The target is an EVE domain-containing protein from a Nitrososphaeria archaeon.

Target sequence: MVKSYLLRIADQSNEAVIFERRCYYTSLKRRFSRGDYVFFLMKREADSIIGYGVVDSVKELADITDSEERDFCINNRRYTKIELSEVHRFERHLPLRLVFPGLHRLGRALHGLELNEIEVRRIFDLEKICMEDEELWRKYVELGRRAKIL

Starting binder: MTSEERLLKLEISDLRTFIYDALDKRGYSFEEAEKAFEKLKEEWLKSGQTAEEFIKELEEELKKIDKQ

The predicted pose of the binder on its target:
Amino acid sequence: MVKSYLLRIADQSNEAVIFERRCYYTSLKRRFSRGDYVFFLMKREADSIIGYGVVDSVKELADITDSEERDFCINNRRYTKIELSEVHRFERHLPLRLVFPGLHRLGRALHGLELNEIEVRRIFDLEKICMEDEELWRKYVELGRRAKIL
Amino acid sequence: MTSEERLLKLEISDLRTFIYDALDKRGYSFEEAEKAFEKLKEEWLKSGQTAEEFIKELEEELKKIDKQ
């Protein structure tokens, strides 16, 4: 069964690692599997999804052979490397409030959150409309900005 | 595709997301939520209302049920 997760990006340097080198380093205890989707969450004015990746493999610290990479993992206490077969940056970020209009999930810890099939479908619905109709998207985003930001 | 068609798709997405979330937190299965969504989508389309108006009415109905 393919699972989907929300993974937080702390800053711009981590963003480049994901979209240029196609990997993500984490201390999370989730069991990521090949084919899983990971949606990347970054805070700008509000928490927003900026893209996604597809998991290819998962390496633990013992399996990471490059000394500089191992030092990075140790220094940052991130002992799991997720390698991605695909990465896709969205043209525009998707504010979480538009993804989770029901609010009950906004009260949960977001980093590592498993997304259900409907939430994943919602993300892609929004991204497609954002990509296809900039005027409609601006109107829709303005309406969303009037609501509380998580 | 026209802006009107894209707006309709967005409204369908709004309705789907609302119904699944509302029923999930009330303990309904995915299959039950899917059936409800398809039925309510038909009702919504016949109503002539925007998705926002229709969802507001659904919210009020759910609040009444929750208070019983």

All structures here, and every gain, loss or lack of effect, are computational estimates rather than measurements.

The first design changes the binder's helix 1 with Leu10Ile/Ser13Phe/Asp14Asn, and the result is a large predicted loss. In the starting binder, Leu10 rests against the target's Ile129 and Tyr140, Ser13 hydrogen-bonds to its Arg122 and Asp125, and Asp14 makes a salt bridge with Arg122 and a hydrogen bond to Tyr140. The variant cannot be placed reliably. Removing a hydroxyl and a charge beside Arg122 could be costly, but the three changes can't be separated. The starting binder remains the reference.

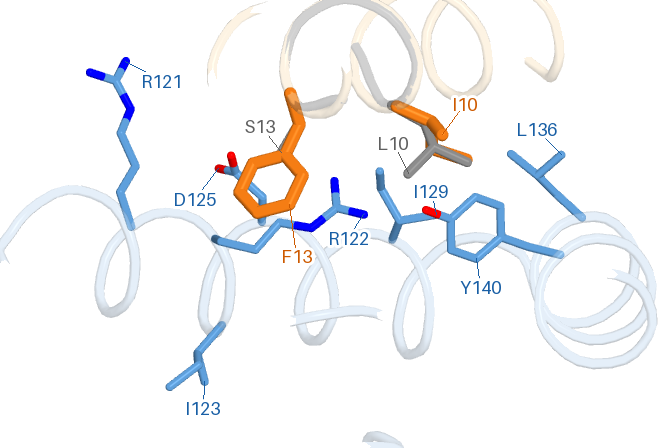
Leu10Ile and Ser13Phe, overlaid on the earlier pose near target Arg122, Asp125, Ile129 and Tyr140, with old side chains gray, new ones orange and target residues blue. Throughout, dashed lines are the polar contacts of just the one model drawn; a bond that most other predictions lack is treated as absent in the text.

With Ser3Ala, the modelled interaction gets much weaker. Ser3, near the start of helix 1, hydrogen-bonds to the target's Asp133. Alanine lacks the hydroxyl, and no dependable binding position emerges, which suggests that this end of the helix benefits from a polar anchor.

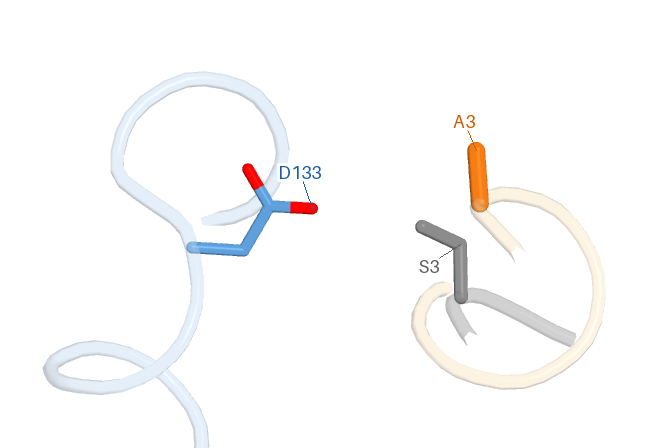
Ser3Ala beside target Asp133.

Thr17Val/Asp21Ser/Asp24Glu, farther along helix 1, gives a predicted gain. Thr17 lies against the target's Pro101, whereas Val17 leans on Arg122. Asp21 only grazes the target's Gly102 and His104, Ser21 has no consistent partner, and Glu24 just reaches Asn116. Valine keeps threonine's shape with a methyl replacing the hydroxyl, which may suit the nonpolar part of the arginine side chain, though the credit belongs to the set. This design becomes the reference.

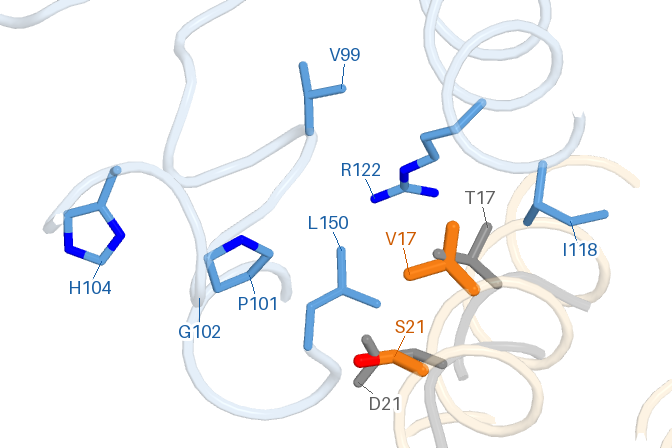
Thr17Val and Asp21Ser near target Pro101, Gly102, His104 and Arg122.

Predicted affinity is higher with Arg6Lys/Glu43Ile. Arg6 forms salt bridges with the target's Glu132 and Asp133, while Lys6 keeps the one to Asp133 and lies against Leu136. Position 43, in helix 2, makes no lasting contact either way.

The binder also shifts. Its Ser3 trades Asp133 for Lys139, Leu7 reaches Tyr140 and Leu10 adds Leu136, while Ser13 loses its hydrogen bond to Asp125 and Arg16 leaves the like-charged Arg121. Better seating on the hydrophobic patch is a plausible explanation. Both changes carry into the new reference.

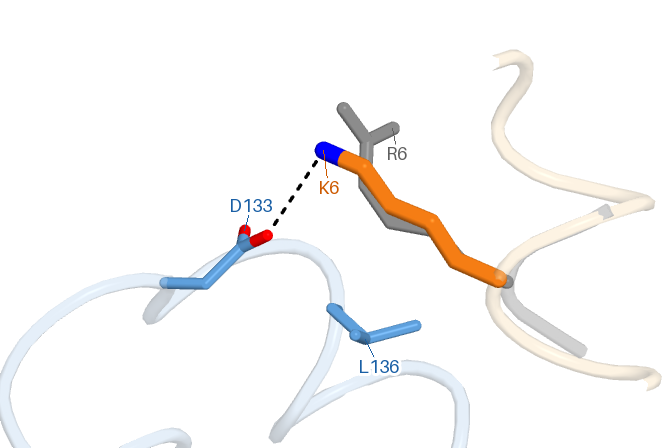
Arg6Lys with target Asp133 and Leu136, the old binder overlaid on the new pose.

Leu10Trp brings a large predicted loss. The binder's Leu10 fits among the target's Ile129, Leu136 and Tyr140, and with tryptophan the complex has no reliable arrangement. The indole is probably too bulky, so hydrophobicity alone doesn't seem to be enough here.

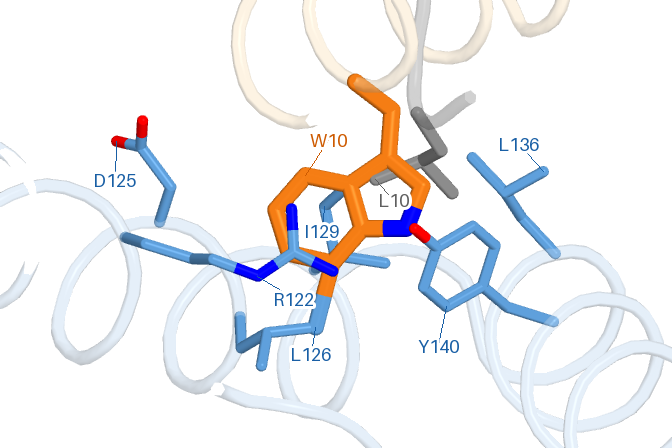
Leu10Trp among target Ile129, Leu136 and Tyr140.

For Val17Leu/Phe18Glu/Glu53Trp, predicted affinity is much lower. In the current reference, Val17 nestles among the target's Phe100, Pro101, Ile118, Glu119 and Arg122, and leucine keeps only Phe100 and Arg122. Glu18 gives up Phe18's contact with the target's Gly102, and Trp53 in helix 3 finds no partner. The binder moves, breaking its Ser3–Lys139, Leu7–Tyr140 and Asp14–Pro101 contacts. A poorer fit at 17 and a charge replacing the ring at 18 could both contribute.

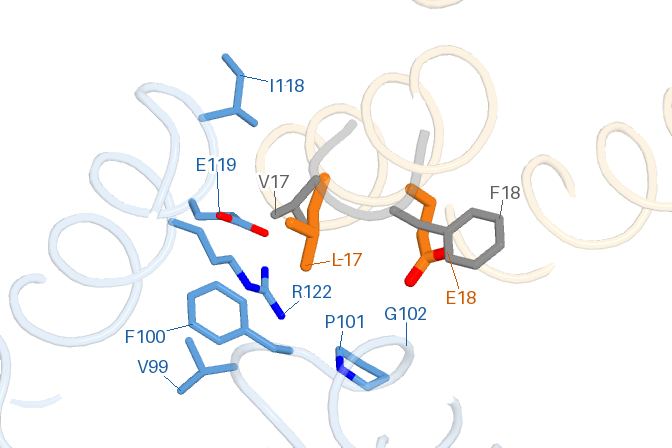
Val17Leu and Phe18Glu near target Phe100, Pro101, Gly102, Ile118 and Arg122.

Phe18Glu/Tyr20Phe makes the modelled interaction much weaker. In the reference, Phe18 covers the target's Gly102 and Tyr20 lies on Ile118, but the variant's placement is uncertain. Glycine exposes loop backbone that a flat ring can cover, and glutamate is probably a poor substitute. The missing hydroxyl at 20 may matter too.

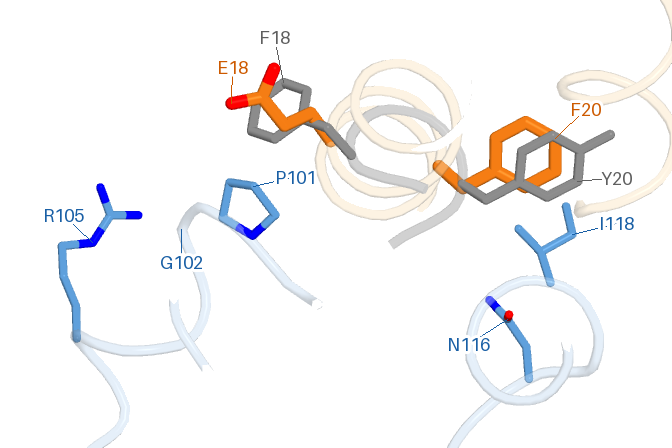
Phe18Glu and Tyr20Phe near target Gly102 and Ile118.

Ser3Tyr/Phe18Tyr comes out as a predicted loss. Tyr3 lies on the target's Leu136 in place of serine's hydrogen bond to Lys139, and Tyr18 doesn't hold the Gly102 contact. The binder shifts, pulling its Leu7 off Leu136 and Tyr140 and its Asp14 off Pro101. The added aromatic contact apparently doesn't make up for these.

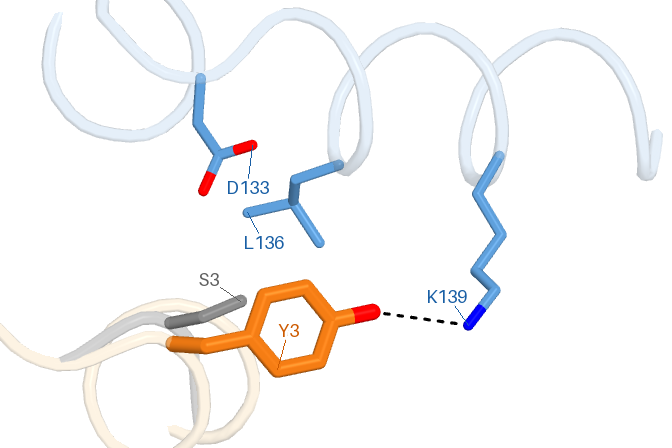
Ser3Tyr near target Asp133, Leu136 and Lys139, the old binder overlaid on the new pose.

With Val17Met/Ser21Asp/Ile65Val, predicted affinity falls sharply. Methionine keeps most of valine's target neighbours but misses Pro101. Ser21, which in the reference hydrogen-bonds to the target's Glu119, becomes an aspartate that only brushes Gly102, possibly because the two acids repel. Position 65 in helix 3 stays out of the interface. The binder again moves and loses its Ser3–Lys139, Leu7–Tyr140 and Asp14–Pro101 contacts.

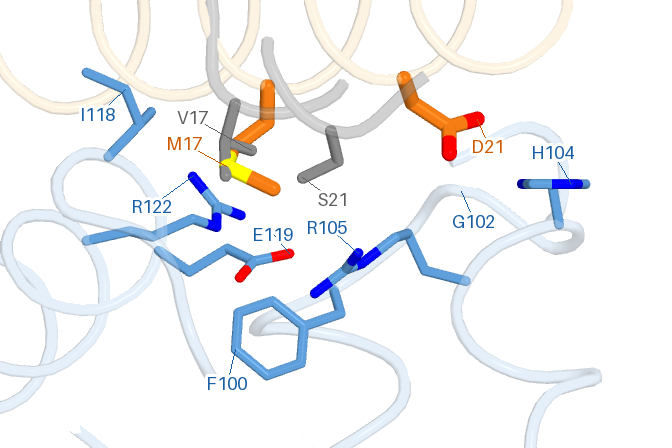
Val17Met and Ser21Asp near target Phe100, Gly102, Ile118, Glu119 and Arg122.

Arg16Asp/Val17Thr/Phe18Tyr produces a large predicted loss. In the reference these neighbours span the target's Ile118, the site around Phe100 and Pro101, and Gly102. The variant finds no convincing position. Aspartate lacks the long chain that Arg16 lays on Ile118, and the other two changes add hydroxyls, so the stretch may become too polar.

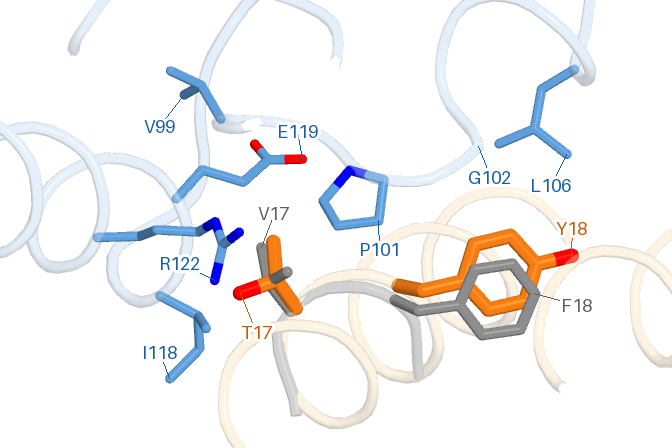
Val17Thr and Phe18Tyr near target Pro101, Gly102, Ile118 and Arg122.

The modelled interaction gets far weaker with Leu10Ile/Glu59Gln, and the binder can't be positioned with confidence. Isoleucine branches closer to the backbone than leucine, which may spoil the fit against the target's Ile129, Leu136 and Tyr140. However, Glu59 in helix 3 touches the target's Gly102 and forms a salt bridge with Arg105, so neutralizing it is also a suspect.

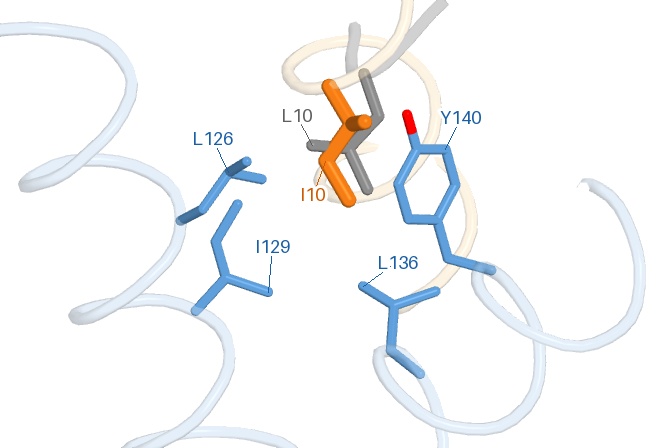
Leu10Ile among target Ile129, Leu136 and Tyr140.

Lys25Glu leaves predicted affinity about the same. Lys25, late in helix 1, only skims the target's Leu106, and glutamate rests against Arg108. That a charge reversal matters so little suggests a peripheral position. The reference keeps lysine.

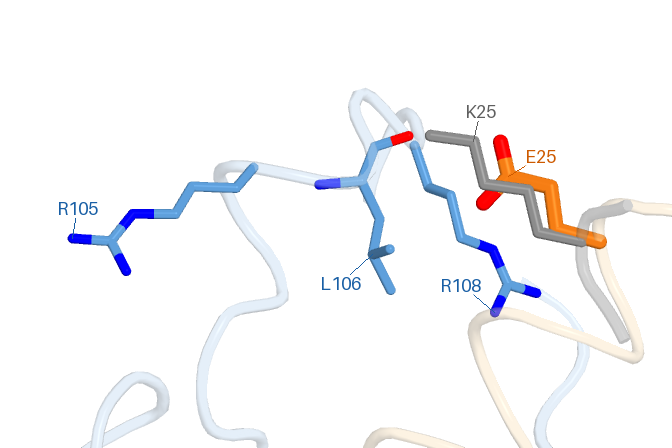
Lys25Glu near target Arg105, Leu106 and Arg108.

Glu52Asn, in the binder's helix 3, gives a large predicted gain. Glutamate touches the target's Ala147, and asparagine touches both Ala147 and Ile149. Neither can offset a negative charge, so a shorter, neutral side chain probably sits more comfortably against them. Here the gain belongs to a single change, and the design becomes the reference.

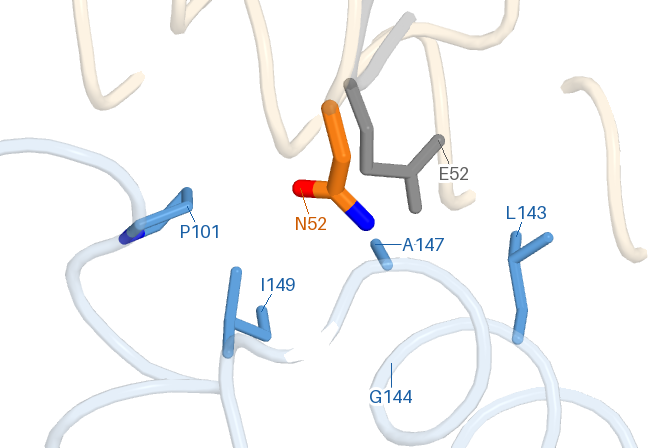
Glu52Asn near target Ala147 and Ile149.

Predicted affinity is lower for Phe18Arg/Tyr20Phe. Arg18 lies on the target's Pro101 instead of Gly102, while Phe20 keeps tyrosine's contact with Ile118. The binder shifts, so that its Lys6 gains Ile129 and its Leu10 gains Arg122 and Leu126, but Leu7 and Leu10 both leave Leu136 and Ser3 lets go of Lys139. The ring at 18 may help hold the helix in place, although it is never changed alone.

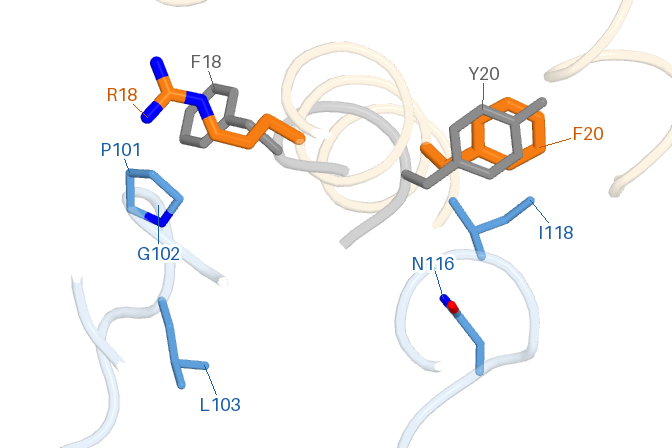
Phe18Arg and Tyr20Phe near target Pro101, Gly102 and Ile118.

Lys6Tyr/Asp14Glu/Glu24Gln results in a large predicted loss, with no trustworthy model of the complex. Tyrosine can't replace Lys6's salt bridge to the target's Asp133. Glu14 keeps the charge, but its extra carbon may misalign the links to Arg122 and Tyr140. Glu24 hydrogen-bonds to the target's Asn116 and sits near the like-charged Glu119, and any relief from neutralizing it is hidden in the combination.

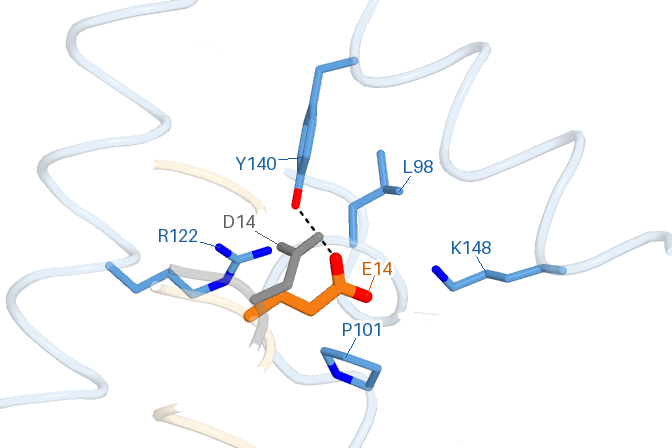
Asp14Glu near target Pro101, Arg122 and Tyr140.

Ser13Arg/Arg16Phe/Phe18Trp weakens the modelled interaction greatly and leaves the binder without a clear placement. Ser13 hydrogen-bonds to the target's Arg122, so arginine there would bring both bulk and a like charge. Larger rings at 16 and 18 might also crowd the target's Ile118 and Gly102.

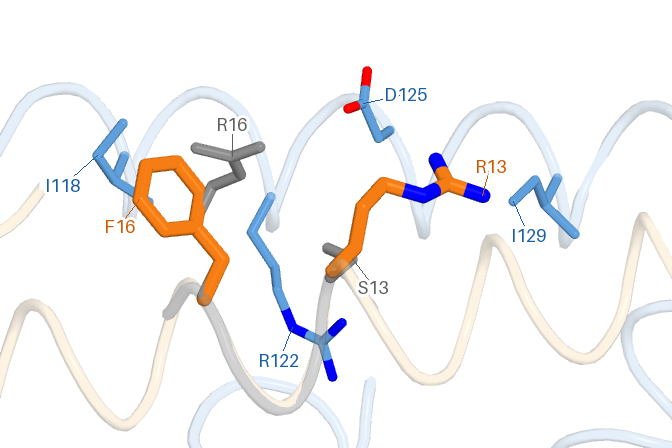
Ser13Arg and Arg16Phe, overlaid on the earlier pose near target Ile118, Arg122 and Asp125.

Predicted affinity is much lower with Ser13Thr/Phe30Trp. Thr13 hardly reaches the target's Arg122, losing serine's hydrogen bond. In helix 2, Trp30 contacts the target's Asn116 and Ile118, where the reference's Phe30 has no consistent partner. Meanwhile the binder's Arg16 and Val17 lose Ile118, and Val17 loses Phe100. The indole may be displacing more useful contacts.

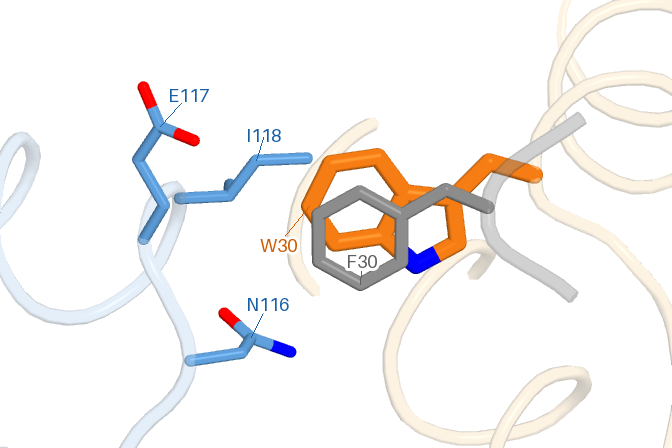
Phe30Trp beside target Asn116, Glu117 and Ile118.

Ser21Glu/Lys25Arg yields a large predicted loss. Glu21 trades serine's hydrogen bond to the target's Glu119 for a salt bridge with Arg105, and Arg25 gains a hydrogen bond to His104. However, the binder's Val17 comes away from Phe100, Ile118 and Glu119. The new polar links at the edge seem not to repay the lost packing in the centre.

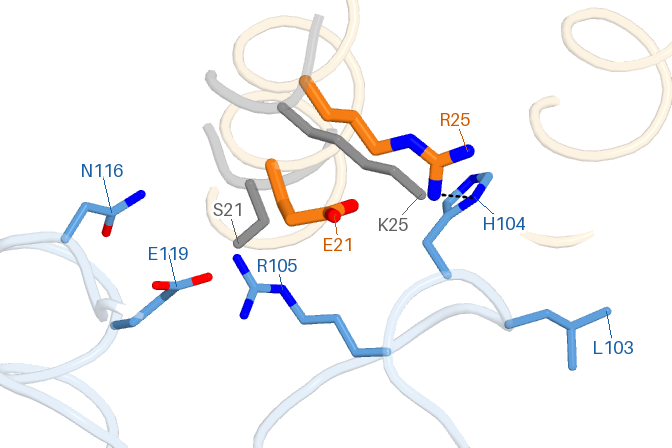
Ser21Glu and Lys25Arg near target His104, Arg105 and Glu119.

The best design overall carries Arg6Lys/Thr17Val/Asp21Ser/Asp24Glu/Glu43Ile/Glu52Asn. Its predicted affinity is much higher than the starting binder's, and its interface is modelled with confidence.

Final binder: MTSEEKLLKLEISDLRVFIYSALEKRGYSFEEAEKAFEKLKEIWLKSGQTANEFIKELEEELKKIDKQ

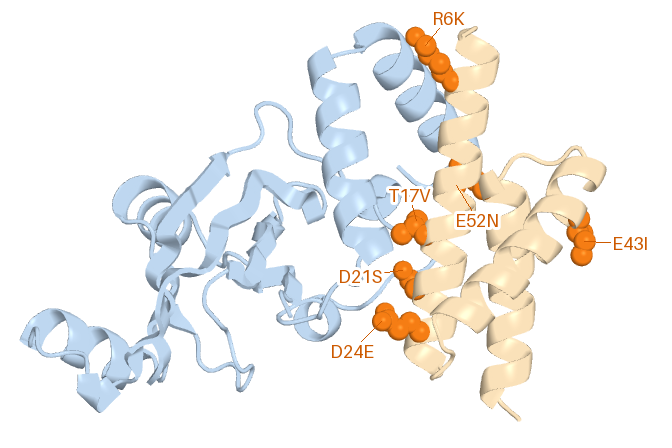
The whole final complex, with the target pale blue, the binder pale orange and side chains that differ from the start as orange spheres.

Against this target, the predictions favor an interface carried mostly by helix 1, with two hydrophobic anchors. The binder's Leu7 and Leu10 cover the target's patch around Leu136 and Tyr140, and a compact Val17 sits among Phe100, Pro101, Ile118 and Arg122. Beside it, Phe18 covers Gly102, while Arg16 and Tyr20 rest on Ile118.

The favored polar pairs, binder first, are Ser3 with Lys139, Lys6 with Asp133, Ser13 with Arg122, Asp14 with Arg122 and Tyr140, Ser21 with Glu119, and Glu24 with Asn116. On helix 3, a short, neutral Asn52 against the target's Ala147 and Ile149 is the only predicted gain isolated to one change.

The clearest things to avoid are alanine at binder position 3 and tryptophan at 10. On the weaker evidence of combined changes, the predictions also disfavor larger residues at 13 and 17, a charge at 18, an acid at 21, and new edge contacts that come at the expense of either hydrophobic anchor.